The target is the Flavobacterium gliding motility lipoprotein GldH, or possibly one domain of it: MKKILFVFAMLLLISCNGKTVYSESGDVPENRWQKADIKTYEFEIDQAATQYEIEVLMSYVYGSQVRPLPLIAEITYPDGQMRSSEFSLEFKNAGEDLGDCSGDFCDIAQKIPTQETLVPGKYKLRLMHNSNEPFVANVLNLGIRVSQLND

The starting design is an 83-residue minibinder: GRRRYRDEDGESFLERVADPDPREELRAKLFRVFMEDLYAWTKANPGLSVEELLAKAARQYPYQVRKYGEAFARRKIREFKAQ

The site consists of target strands and loops, with hydrophobic F105, F135 and L140 among charged residues such as R32, D104 and E133. The starting binder meets it mainly through helices 2 to 4. All structures and binding effects here are computed, not measured. Each variant alters one binder residue in the parent sequence, the best design so far.

## Variant 1: R4F

Swapping in R4F is predicted to make a much stronger binder. Neither side chain at this loop position holds a steady target contact here, but the pose shifts and binder F13, in helix 1, settles against target S59, L140 and N141. The benefit therefore seems indirect. R4F is carried forward.

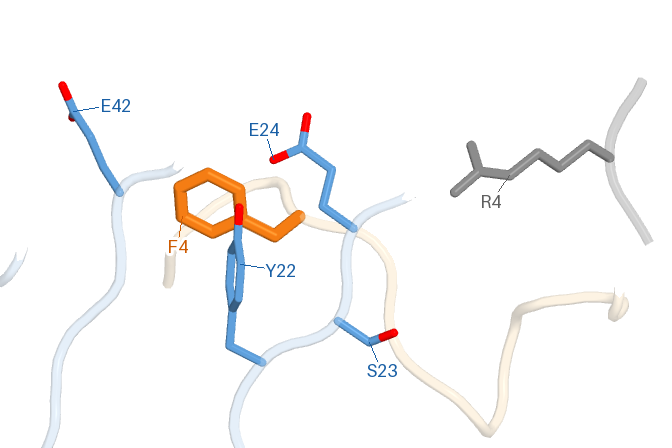
R4F near target Y22, S23, E24 and E42, with the old binder laid onto the new pose (old side chain gray, new orange, target residues blue). Only one of the repeated predictions is pictured each time, with dashes for its possible hydrogen bonds; only those that persist from model to model count as bonds in the text.

## Variant 2: Q60M

Predicted binding improves with Q60M. In helix 3, glutamine packs against target F135 and hydrogen-bonds to its backbone. Methionine gives up that bond but lies along target E133, P134 and F135, while binder W41 also reaches F135. Wider nonpolar contact probably outweighs the lost bond. Q60M joins the parent sequence.

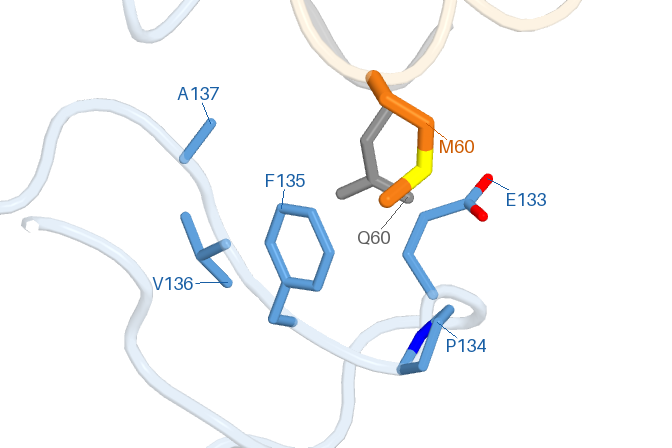
Q60M beside target E133, P134, F135, V136 and A137.

## Variant 3: D7E

Versus the parent sequence, D7E is probably a far weaker binder. Neither acid steadily touches the target from this loop. The pose moves, and although binder Y61 gains a hydrogen bond to target R32, binder F13 loses its packing. The contacts do not explain why one extra methylene does this.

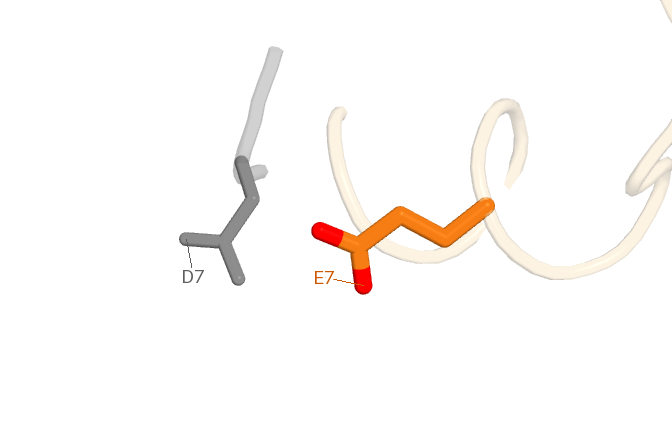
D7E, with the old binder laid onto the new pose and no target residue close enough to draw.

## Variant 4: F13Y

Carrying F13Y, the binder is expected to be much weaker. Phenylalanine rests on target S59, L140 and N141, whereas tyrosine finds no lasting contact. In the shifted pose, binder L14 also leaves target S102, F105 and C106. The added hydroxyl may be too bulky or too costly to bury.

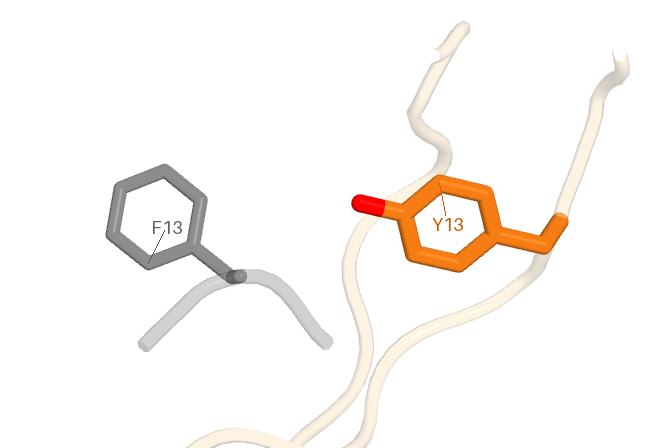
F13Y, with the old binder overlaid on the new pose and no target residue within drawing range.

## Variant 5: Y61A

In brief, the prediction for Y61A is much worse. From the loop between helices 3 and 4, tyrosine packs against target F135 and A137. With alanine, no reliable binding arrangement emerges, suggesting that the ring is an anchor a methyl group cannot replace.

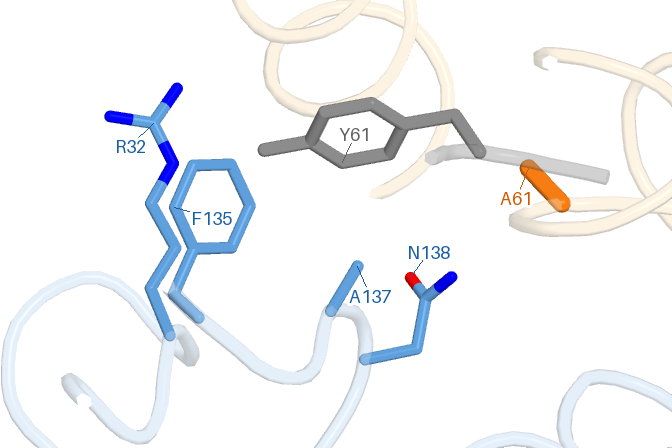
Y61A with target R32, F135, A137 and N138.

## Variant 6: R66N

R66N, in helix 4, has a roughly neutral influence on predicted binding. Arginine hydrogen-bonds to the backbone of target G63. The shorter asparagine makes no steady contact, and the pose shifts. That bond appears dispensable, but with no clear gain the parent keeps R66.

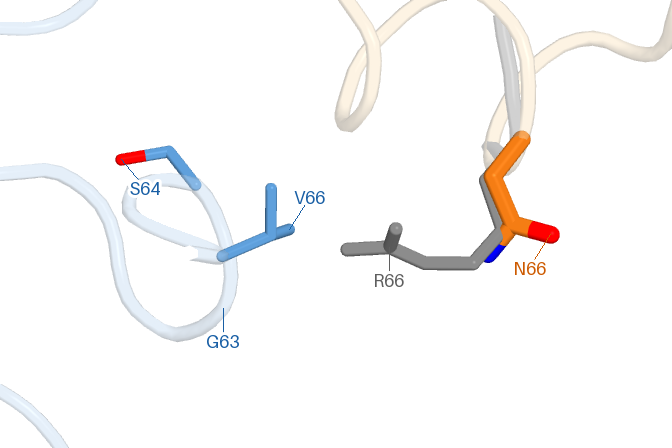
R66N near target G63, S64 and V66.

## Variant 7: R16E

Swapping in R16E is expected to weaken binding greatly. The helix 1 arginine forms a salt bridge with target D27, which glutamate loses and would probably repel. The binder repositions, gaining the bond from its Y61 to target R32 but losing its F13 packing.

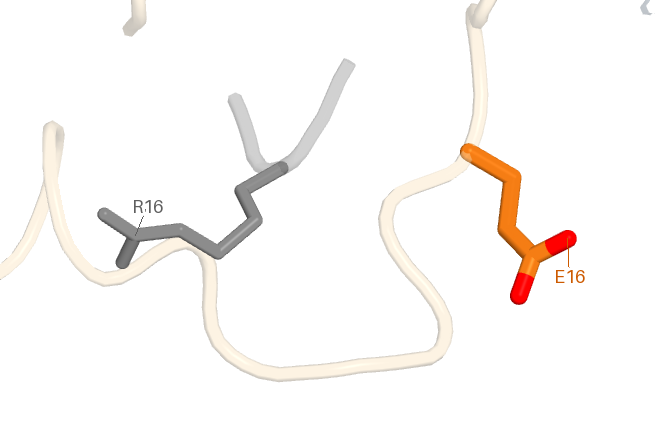
R16E, with the old binder laid onto the new pose and no target residue near enough to show.

## Variant 8: R23F

Computed binding worsens sharply with R23F. Both side chains pack against target F105 from helix 2, but other contacts disappear: binder L14, V17 and K29 part from target S102, F105 and E30, respectively. A rigid ring may fit among its neighbours less easily than flexible arginine.

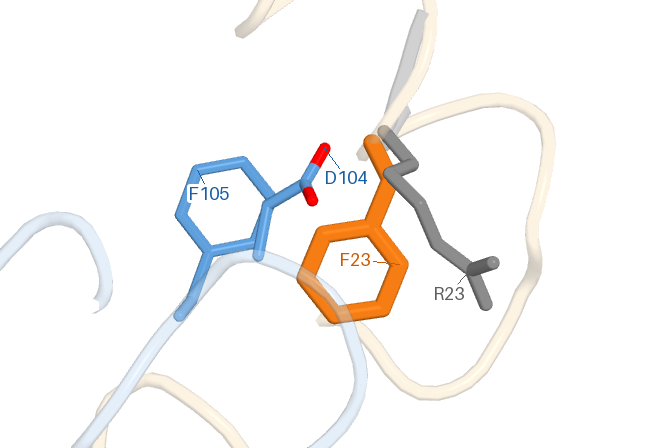
R23F beside target D104 and F105.

## Variant 9: E36L

Versus the parent sequence, E36L probably binds about equally well. In helix 2, glutamate pairs with target R32 but also sits near the like-charged target E30. Leucine steadily contacts neither, so the lost attraction and relieved repulsion may cancel. The parent retains E36.

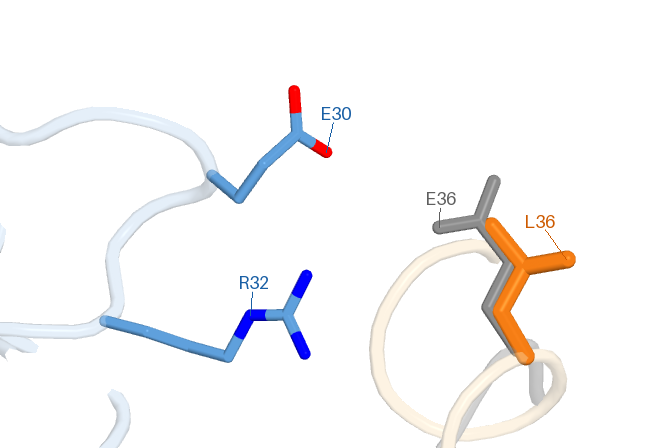
E36L near target E30 and R32.

## Variant 10: F4S

Carrying F4S, the binder is probably far weaker than its parent. In the current parent, F4 packs against target D100, a contact serine lacks. The pose changes and binder F13 disengages, while binder V33 and Y61 gain hydrogen bonds to target R32. Since both arginine and serine fare worse here, the hydrophobic ring may help seat helix 1.

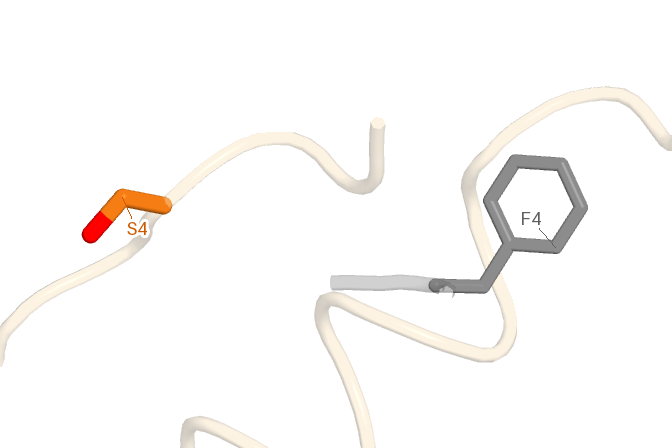
F4S, with the old binder overlaid on the new pose and no target residue close enough to draw.

## Variant 11: Y61W

Summed up, the forecast for Y61W is far worse. Tryptophan keeps tyrosine's contacts with target F135 and A137 and adds N138, but the binder shifts and its F13 loses its hold. Taken with Y61A, this suggests that the position needs a ring of about tyrosine's size.

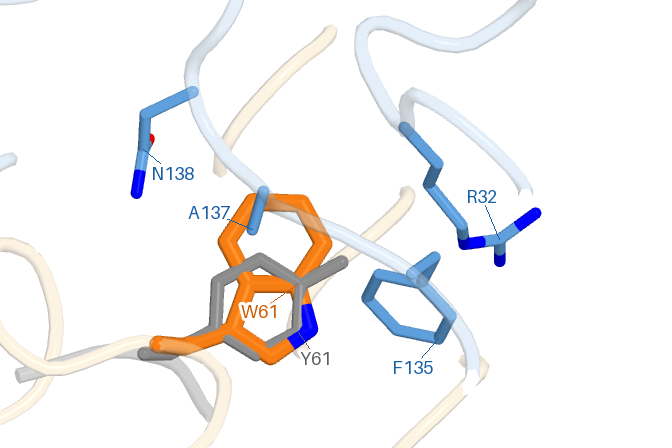
Y61W with target R32, F135, A137 and N138.

## Variant 12: L26D

L26D, in helix 2, strongly disfavors binding in the model. Leucine spans target F105 and L140, while aspartate touches only F105. Binder L30 reaches target F105 in the altered pose, but binder F13 comes away. Placing a charge against this hydrophobic patch is probably costly.

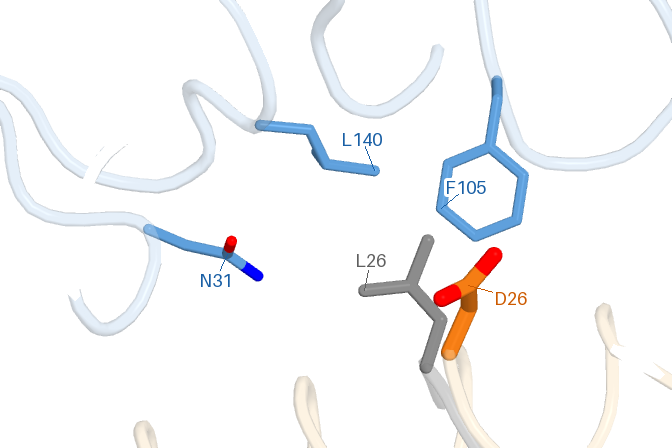
L26D beside target N31, F105 and L140.

## Variant 13: D37E

Swapping in D37E is predicted to leave a far weaker binder. Glutamate preserves this helix 2 position's salt bridge to target R32 and adds packing on R32 and F135. However, binder E36 loses its own bridge to R32, and binder P62 leaves target V66. The longer side chain may disturb a closely fitted arrangement.

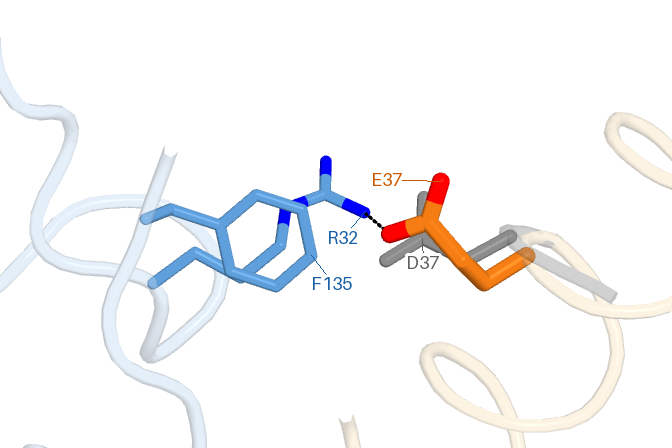
D37E beside target R32 and F135.

## Variant 14: R2Q

Predicted binding drops steeply with R2Q. From the N-terminal loop, arginine hydrogen-bonds to the backbone of target L98 and lies against L98 and G99. Glutamine keeps none of this. Binder L14 also leaves target S102 and C106, and binder V17 leaves target F105, so arginine's reach may help secure this end of the binder.

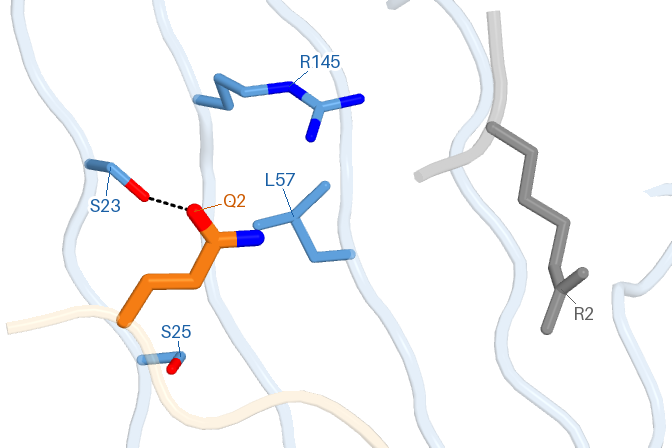
R2Q near target S23, S25, L57 and R145, with the old binder laid onto the new pose.

## Variant 15: L14V

Against the parent sequence, L14V is expected to bind far more weakly. The helix 1 leucine nestles against target D100, S102, F105, C106 and D107. Valine holds none of them, and neighbouring binder F13 detaches as the pose moves. Valine's shorter reach and lower helix propensity may both contribute.

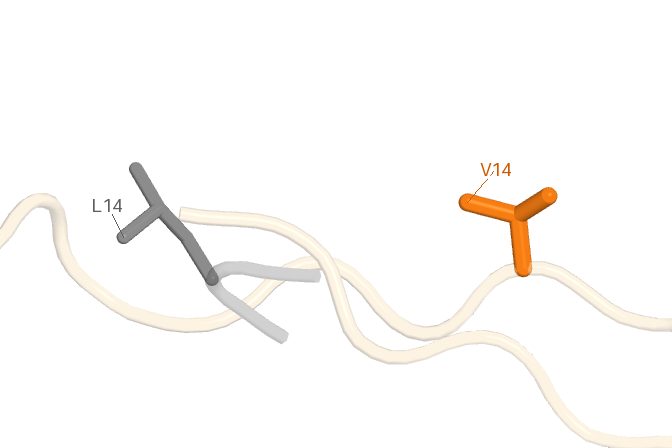
L14V, with the old binder overlaid on the new pose and no target residue within drawing range.

## Variant 16: L30T

With L30T, the binder is likely much weaker than its parent. Leucine in helix 2 packs against target N31 and V61, whereas threonine only grazes these and L140. The pose shifts, adding packing between binder R27 and target D104 but releasing binder F13. Threonine is probably too small and polar to fill the space.

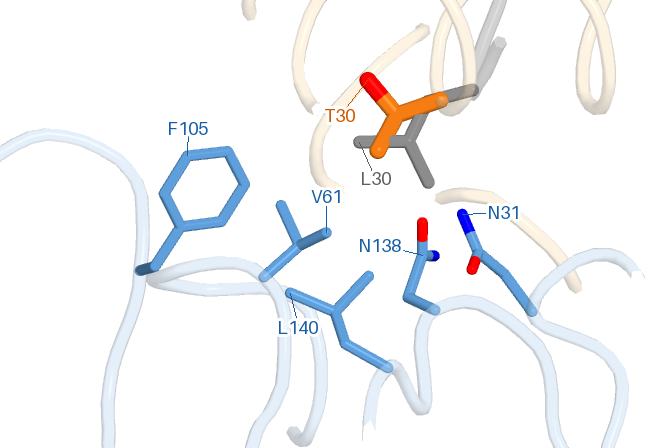
L30T among target N31, V61, F105, N138 and L140.

## What the target favors

The best design overall is R4F+Q60M, predicted to bind far better than the start, with a confidently modelled interface: GRRFYRDEDGESFLERVADPDPREELRAKLFRVFMEDLYAWTKANPGLSVEELLAKAARMYPYQVRKYGEAFARRKIREFKAQ

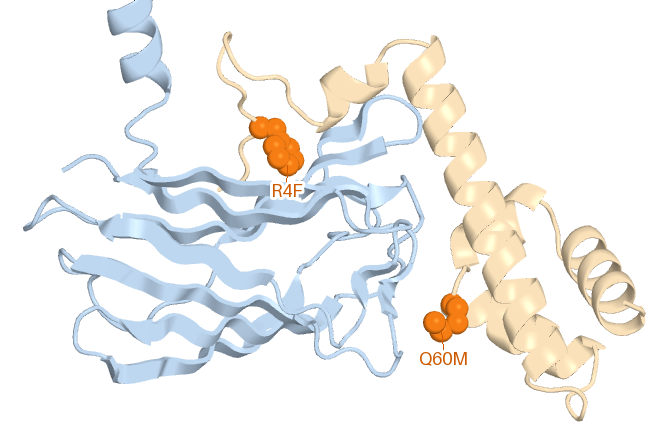
The whole final complex, with the target pale blue, the binder pale orange and the side chains that differ from the start as orange spheres.

The predictions favor closely fitted hydrophobic side chains in two areas. Around target F105 and L140, and out to V61, they favor binder F13, L14, L26 and L30, apparently supported by F4 in the N-terminal loop. Around target F135, they favor methionine at binder position 60 and tyrosine at 61.

Among the binder's charged residues, they favor R2 at the target L98 backbone, R16 opposite target D27, flexible R23 against target F105 and short D37 at target R32. Binder positions 36 and 66 each tolerate the one substitution tried.

The predictions argue against shrinking the hydrophobic anchors, making them more polar, enlarging Y61 or reversing the charge of R16. Even conservative changes such as D7E and D37E can be costly, and a new local contact is a poor trade when the pose shifts and pulls binder F13 off the target.